# Stepwise replacements in a nanobody against a helix-turn-helix protein

Target, a helix-turn-helix domain-containing protein from Lactobacillaceae: MIYKKDFTTTYTINGHEYTVTAPALFDSNTNELIPDKKLDDKATEIARQQYRNDMGLVTPKDLKEYRAKLGISQRKLAESTGLSPNTIALYESGAFPTTANNKLLKSLINNA

Starting nanobody: QVQLVETGGGLVQPGGSLRLSCAASGFTSNGNADGWARQVPGKGLEWVSYINPGGSTYYQSSVKGRFTISRDNAKSTVYLQMNSLKPEDTAVYYCARDAVGSSRYGGAGPMDYWGQGTQVTVSS

Predicted starting complex, target first:
């Protein structure tokens, strides 16, 4: 039998620790954590967003909204920034930007 | 400085095998997800396989049963054993690592660190 409750986990991101409380599934007989992709991904995303806030990183939402505001594709954004289309797509999927790329992208978004 | 370096690519005939290695260095966290992606020229990146922090493995349907991902944490190395290779497996193969470490199983989120890739060519 499976039950759901809030579970507190510490995530480590590049030497920084983030404590996240989020729903997780458990086996009622063993009380062991049961992996669940949806719940585990949501918990991890909370930690990733805490890290983005802590480090001042541009977010996937920031990039998507910027492109929508200008009516441009990921390829067009890549061309205008000198970044590869793969890099833009990765950042919009949630990958952390490098320090240099973060500075470039934040400058574009904040001055738009 | 963190680094991922792929080796083991090359030219092989259909039906052949290759073993890719990904050496990781400079990382301070344990329990990261690692994986392999590939790119055919002119196409987007496609995920091939990953191994989560708890050791569970996942495969794209087109490679399941032919490819095996494994990890040796003592050597900081991730492997992709590729058997029964087909011409459509021809691509640049990249290893990647999630920056997030955790005691809780994480899903395969976006990978933050990427190697420079190794070419695999399957041709008769």
């Amino acid at each position: 039998m499976i039950y759901k409750k809030d579970f507190t986990t510490t995530y480590t991101i590049n030497g920084h620790e983030y404590t996240v409380t989020a729903p997780a599934l458990f086996d009622s007989n063993t009380n062991e954590l049961i992996p669940d992709k949806k719940l585990d991904d949501k918990a991890t995303e909370i930690a990733r967003q805490q890290y983005r806030n802590d480090m001042g990183l541009v977010t996937p939402k920031d990039l998507k909204e910027y492109r929508a505001k200008l009516g441009i594709s990921q390829r067009k954004l890549a061309e205008s920034t000198g970044l590869s289309p793969n890099t833009i797509a990765l950042y919009e999927s949630g990958a952390f930007p490098t320090t240099a790329n973060n500075k470039l992208l934040k400058s574009l978004i904040n001055n738009a | 400085q963190v680094q991922l370096v792929e080796t083991g690519g090359g030219l092989v005939q259909p039906g052949g095998s290759l073993r890719l290695s990904c050496a990781a260095s400079g990382f301070t966290s344990n329990g990261n997800a690692d994986g392999w992606a590939r790119q055919v020229p002119g196409k987007g990146l496609e995920w091939v396989s990953y191994i989560n922090p708890g050791g569970s493995t996942y495969y794209q349907s087109s490679v399941k049963g032919r490819f095996t991902i494994s990890r040796d944490n003592a050597k900081s190395t991730v492997y992709l054993q590729m058997n029964s290779l087909k011409p459509e497996d021809t691509a640049v193969y990249y290893c990647a690592r999630d920056a997030v470490g955790s005691s809780r199983y994480g899903g395969a989120g976006p990978m933050d660190y990427w190697g420079q890739g190794t070419q695999v060519t399957v041709s008769s």

The site combined a target strand around Tyr11 to Ile13, helical residues including Asp40, Asp41, Thr44 and Arg48, and a helix and loop region from Asn86 to Phe96. The nanobody engaged it mainly through its CDR3 loop, with help from framework residues Gln39, Leu45 and Trp114. Numbering is sequential along each chain, with no antibody scheme applied.

Nothing was measured; all structures and outcomes came from a predictive model.

## R104L

In CDR3, Arg104 formed a salt bridge with target Asp40, hydrogen-bonded to the target's Pro23 backbone and lay against its Thr9, Ala24 and Ala43. R104L was predicted to have essentially no effect on binding and was not kept. Leucine found no lasting contact, while binder Tyr105 reached target Asp40, perhaps offsetting the loss.

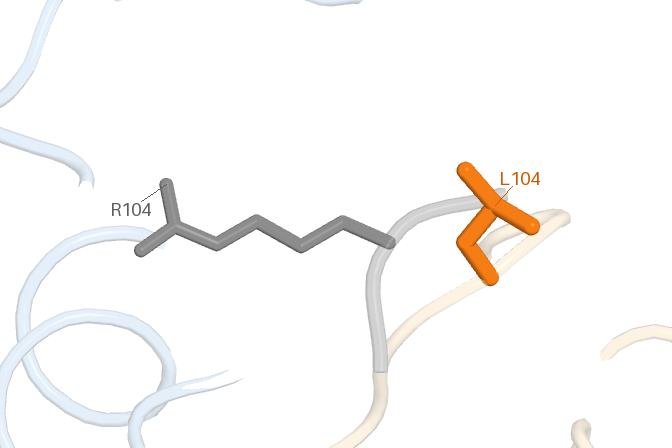
R104L, with the old side chain gray and the new one orange; target residues, blue in other close-ups, were too distant to draw. Dashes in these pictures mark polar contacts in a single prediction; the text follows the consensus of the predictions, so the two can differ.

## P110Y

Pro110 in CDR3 rested against target Ser93, Gly94 and Ala95. Model output for P110Y showed greatly impaired binding, and it was dropped. The nanobody could no longer be placed reliably, suggesting too little room for an aromatic ring.

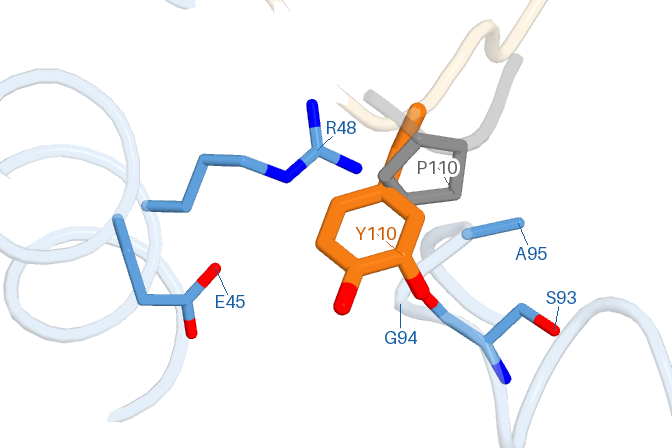
P110Y beside target Arg48, Ser93, Gly94 and Ala95.

## V100F

Val100 in CDR3 sat among target Tyr11, Ile13, Thr44 and Arg48. The predicted effect of V100F on binding was about neutral, so valine stayed. The ring added target Ala47, but binder Asp98 lost its salt bridge to target Arg48, among other shifts. Gains and losses may have cancelled.

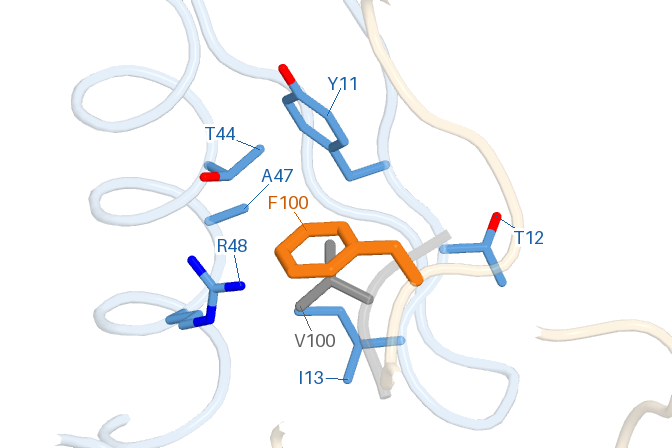
V100F among target Tyr11, Ile13, Thr44, Ala47 and Arg48.

## D112T

Asp112 in CDR3 paired with target Arg48, touched target Phe96 and hydrogen-bonded to its backbone. D112T sharply weakened predicted binding and was discarded. The model found no dependable arrangement for the complex. Threonine is uncharged and branched, and probably could not replace a carboxylate linking two parts of the site.

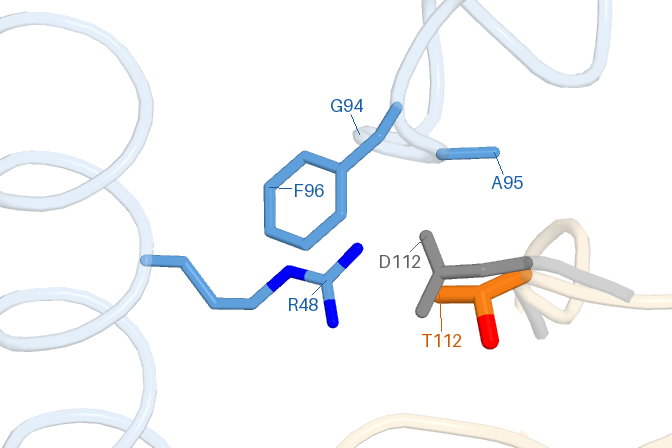
D112T, laid onto the earlier pose, near target Arg48 and Phe96.

## Y105R

Tyr105 in CDR3 leaned on target Pro35. The model indicated improved binding for Y105R, which became the running best. Arginine formed a salt bridge with target Asp40 and hydrogen bonds to the target backbone at Ala22, Pro23 and Leu39. It largely took over the place of binder Arg104, which moved to target Phe7. Position 105 may have offered a better approach to this acidic, carbonyl-rich spot.

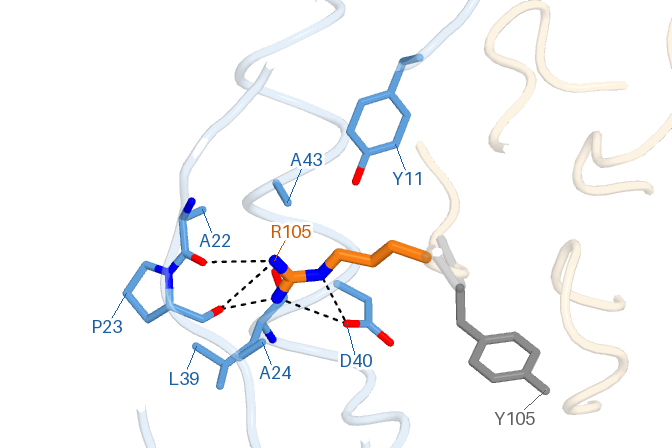
Y105R with target Ala22, Pro23, Leu39 and Asp40.

## A108P

The backbone of CDR3 Ala108 now hydrogen-bonded to target Asp41. The computed effect of A108P on binding was detrimental, and alanine remained. Proline only grazed target Lys37 and Asp41. It lacks a backbone amide hydrogen, a likely reason for the missing bond.

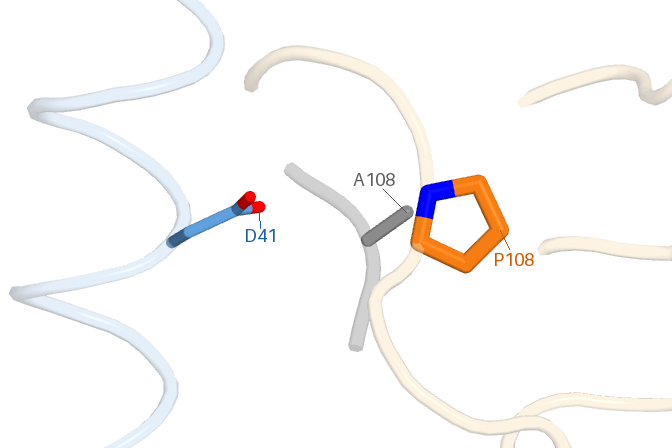
A108P next to target Asp41.

## S29E+G101S+G106I

Ser29 in CDR1 had no stable partner. In CDR3, Gly101 shared a backbone hydrogen bond with target Thr12, and Gly106 brushed target Asp40. S29E+G101S+G106I improved predicted binding, and all three replacements were carried forward.

Glu29 reached target Thr12 and bonded to the target backbone at Asn14 and Gly15. Ser101 kept the backbone bond and added packing against target Thr12. Ile106 covered target Pro35, Asp36 and Asp40, bonding to the last through its own backbone. Binder Arg105 shifted toward target Asp41 and Thr44. Added packing and a less flexible loop may have helped, but this candidate did not separate the contributions.

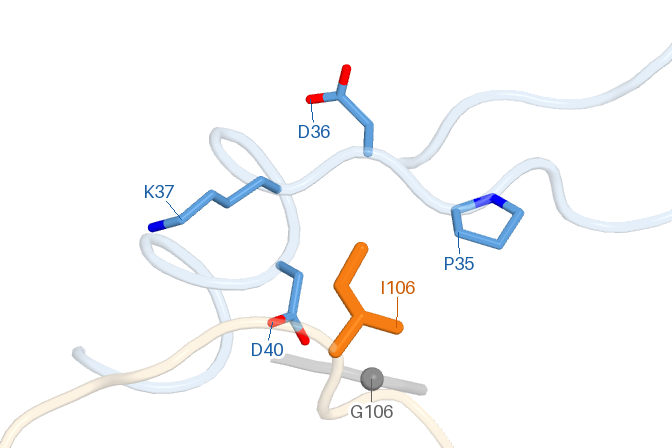
G106I against target Pro35, Asp36, Lys37 and Asp40.

## V100F in the altered loop

Binder Val100 still contacted target Tyr11, Ile13, Thr44 and Arg48. Model output for V100F showed impaired binding this time, and it was rejected. The ring again reached target Ala47 and cost binder Asp98 its salt bridge, while binder Glu29 also left target Thr12. The altered loop may have had less freedom to absorb the bulk, a reminder that a replacement's effect depends on its surroundings.

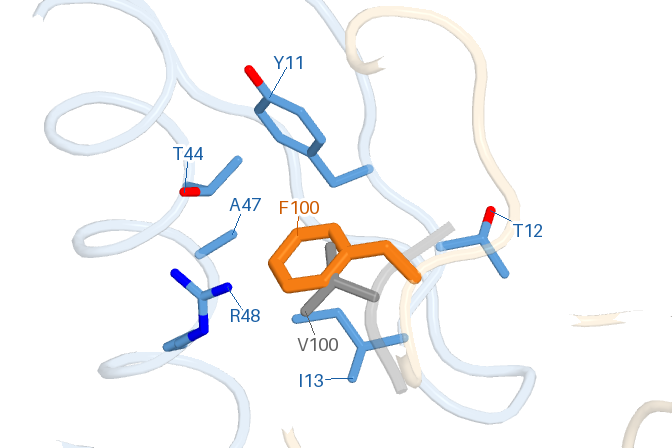
V100F with target Tyr11, Thr12, Ile13, Ala47 and Arg48.

## Y113S

Tyr113, at the end of CDR3, hydrogen-bonded to target Asn14. The modelled effect of Y113S on binding was unfavorable, so tyrosine stayed. Serine made no persistent contact, probably because its hydroxyl could not reach as far. Binder Glu29 also lost its bonds to target Asn14 and Gly15.

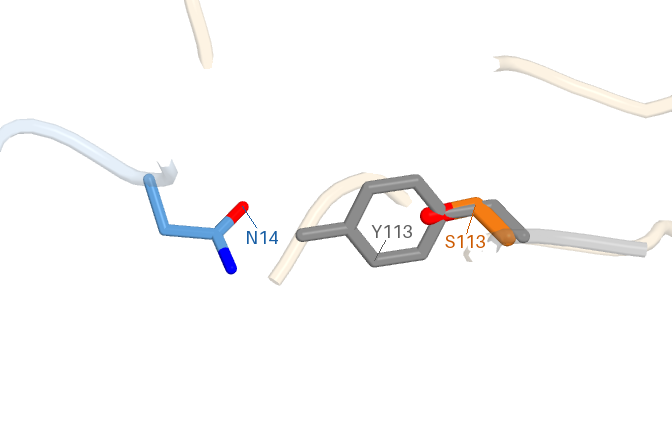
Y113S near target Asn14.

## P110L

Binder Pro110 now touched target Arg48 as well as Ser93 to Ala95. P110L weakened predicted binding and was set aside. Leucine kept those neighbors, but binder Leu45 lost target Asn86 and Leu90, and Arg104 replaced Arg105 as the binder's salt bridge to target Asp40. Together with the tyrosine result, this suggested that proline's compact, rigid ring helped seat the loop.

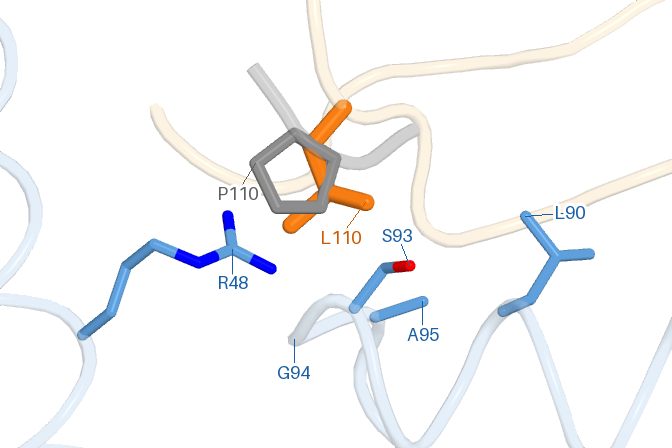
P110L beside target Arg48, Leu90 and Ser93 to Ala95.

## S103P

Ser103 in CDR3 made no consistent contact with the target. The model reported improved binding for S103P, making it the running best. Proline made none either, so contacts did not explain the gain. It may have stiffened the loop in a shape suited to the site.

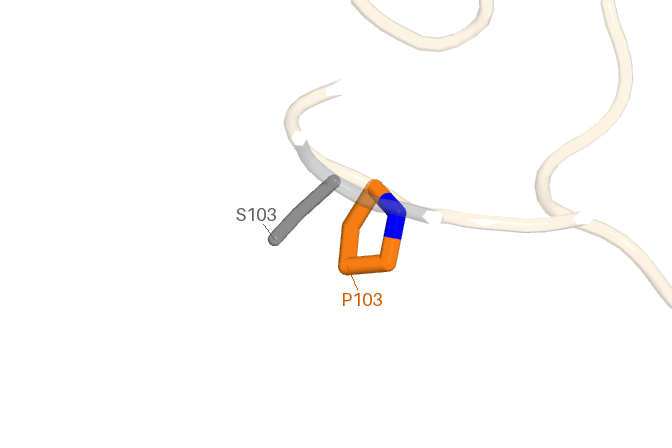
S103P, with no target residue near enough to draw.

## R105H

Binder Arg105 formed salt bridges with target Asp40 and Asp41 and lay against target Thr44. The predicted effect of R105H on binding was detrimental, and arginine was retained. Histidine hydrogen-bonded to target Thr44 but made neither salt bridge. Being shorter and mostly uncharged, it probably matched the acidic pair poorly.

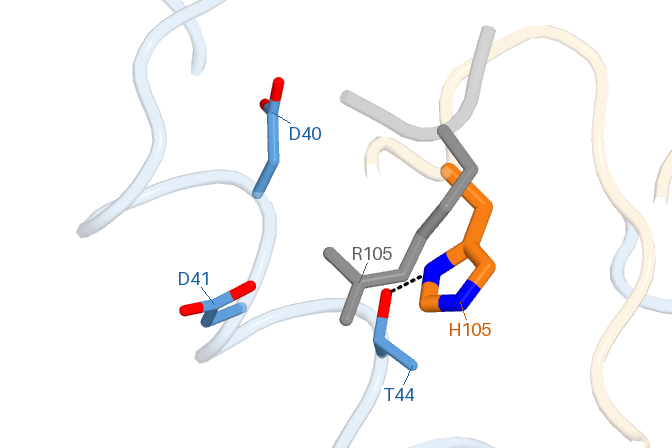
R105H with target Asp40, Asp41 and Thr44.

## S101M

Binder Ser101 lay against target Thr12, bonded backbone to backbone. S101M greatly weakened computed binding and was not adopted. Methionine preserved both contacts, yet binder Leu45 lost its packing and binder Arg105 ceded target Asp40 to the neighboring arginine. The long side chain may have shifted how the nanobody sat.

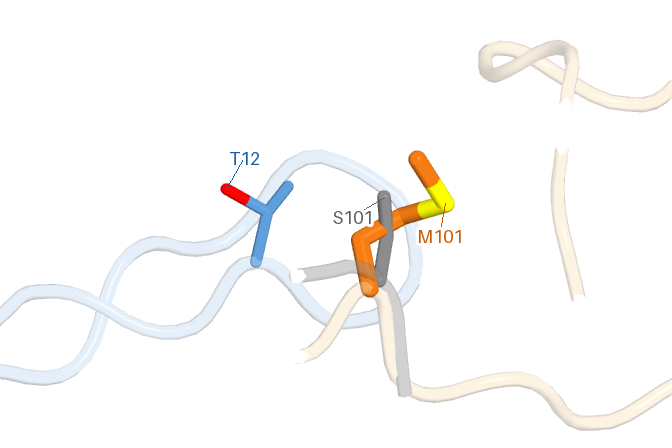
S101M alongside target Thr12.

## S101N+S102M+I106S

In CDR3, Ser101 paired with target Thr12, Ser102 touched target Tyr11, and Ile106 spanned target Pro35 to Lys37 and Asp40. Model output for S101N+S102M+I106S indicated impaired binding, leaving the running best unchanged. Asn101 and Met102 kept their partners, but Ser106 offered only a hydrogen bond to target Asp40, and binder Arg105 lost both salt bridges. Lost isoleucine packing was a plausible cause, though no replacement was tested alone.

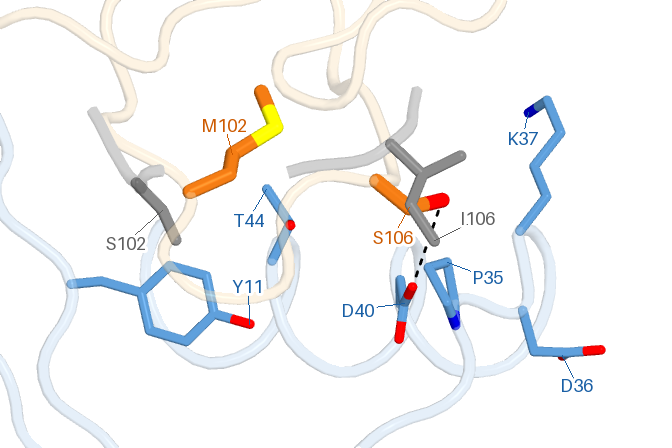
I106S and S102M with target Tyr11, Pro35, Lys37 and Asp40.

## V100M

Binder Val100 remained between the target's Tyr11 and Ile13 and its helical Thr44 and Arg48. The predicted effect of V100M on binding was strongly detrimental, and it was discarded. Methionine touched the same residues, but binder Glu29 and Ser101 lost their packing against target Thr12, and binder Arg105 its bridge to target Asp40. As with phenylalanine, extra size brought no benefit and may have displaced neighbors.

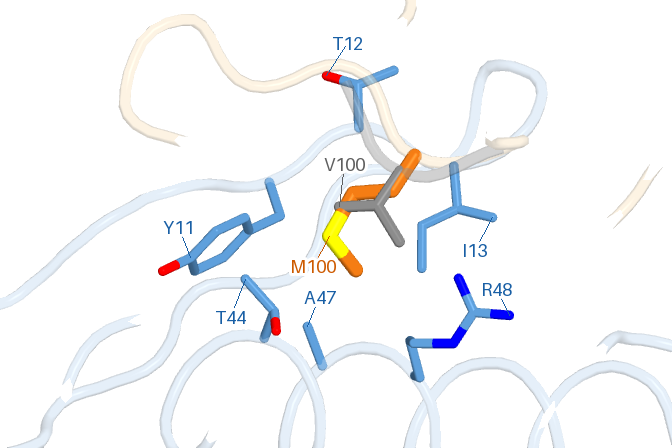
V100M among target Tyr11, Ile13, Thr44 and Arg48.

## D98E+G107Y+P110L

In CDR3, Asp98 paired with target Arg48, the Gly107 backbone bonded to target Asp40, and Pro110 met target Arg48 and Ser93 to Ala95. D98E+G107Y+P110L severely weakened predicted binding and was dropped. Glu98 kept the salt bridge, Tyr107 lost the backbone bond and only skimmed target Pro35, and Leu110 left target Ala95 while gaining a backbone bond to target Arg48. P110L alone had been unfavorable earlier and probably contributed, but each replacement's share was unresolved.

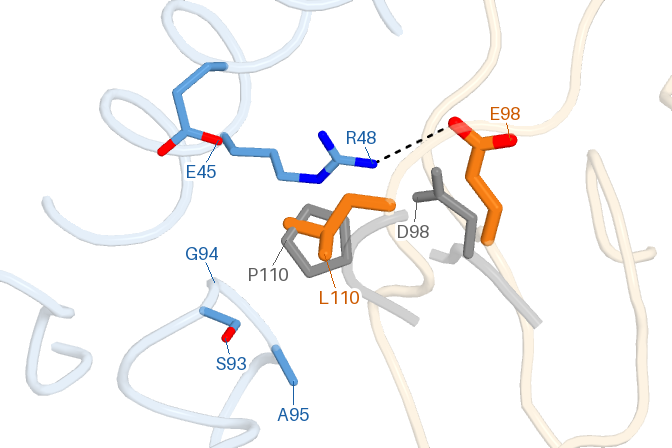
P110L and D98E near target Glu45, Arg48 and Ser93 to Ala95.

## E29A

Glu29 in CDR1 touched target Thr12 and bonded to the backbone of target Gly15. The model showed essentially unaltered binding for E29A, so glutamate stayed. Alanine held no regular contact, suggesting that the glutamate's interactions added little at this stage.

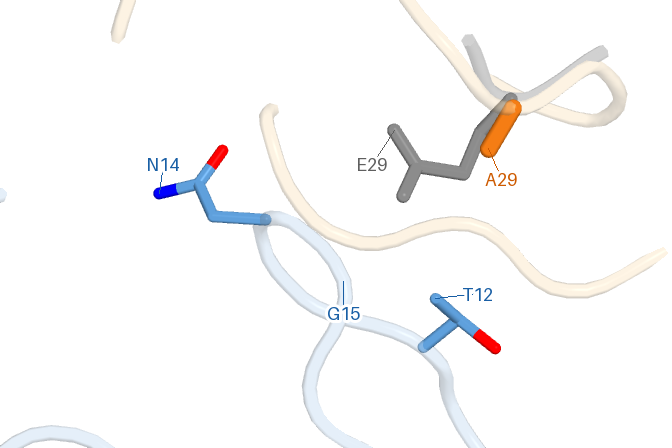
E29A near target Thr12, Asn14 and Gly15.

## The final design and the target's preferences

The best design carried S29E+G101S+S103P+Y105R+G106I. It had a confidently modelled interface and was predicted to bind far better than the starting nanobody.

Final sequence: QVQLVETGGGLVQPGGSLRLSCAASGFTENGNADGWARQVPGKGLEWVSYINPGGSTYYQSSVKGRFTISRDNAKSTVYLQMNSLKPEDTAVYYCARDAVSSPRRIGAGPMDYWGQGTQVTVSS

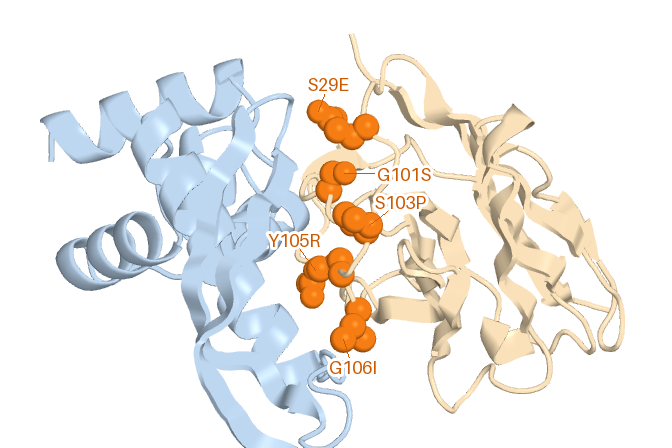
The final complex, with the target pale blue, the binder pale orange and the replaced side chains as orange spheres.

The predictions favored an interface carried by CDR3 and matched to the target's charges: binder Asp98 and Asp112 facing target Arg48, and binder Arg105 facing target Asp40 and Asp41. They also favored compact binder residues where the fit appeared close, namely Val100, Ser101 and Pro110, along with Pro103 within the loop and the long reach of Tyr113. Hydrophobic Ile106 and small Gly107 were supported only by combined replacements, while binder Glu29 appeared dispensable.

The changes to avoid, by these predictions, were bulkier side chains at binder positions 100, 101 and 110, loss of charge at 105 or 112, a short side chain at 113, and proline at 108, where the backbone had bonded to the target.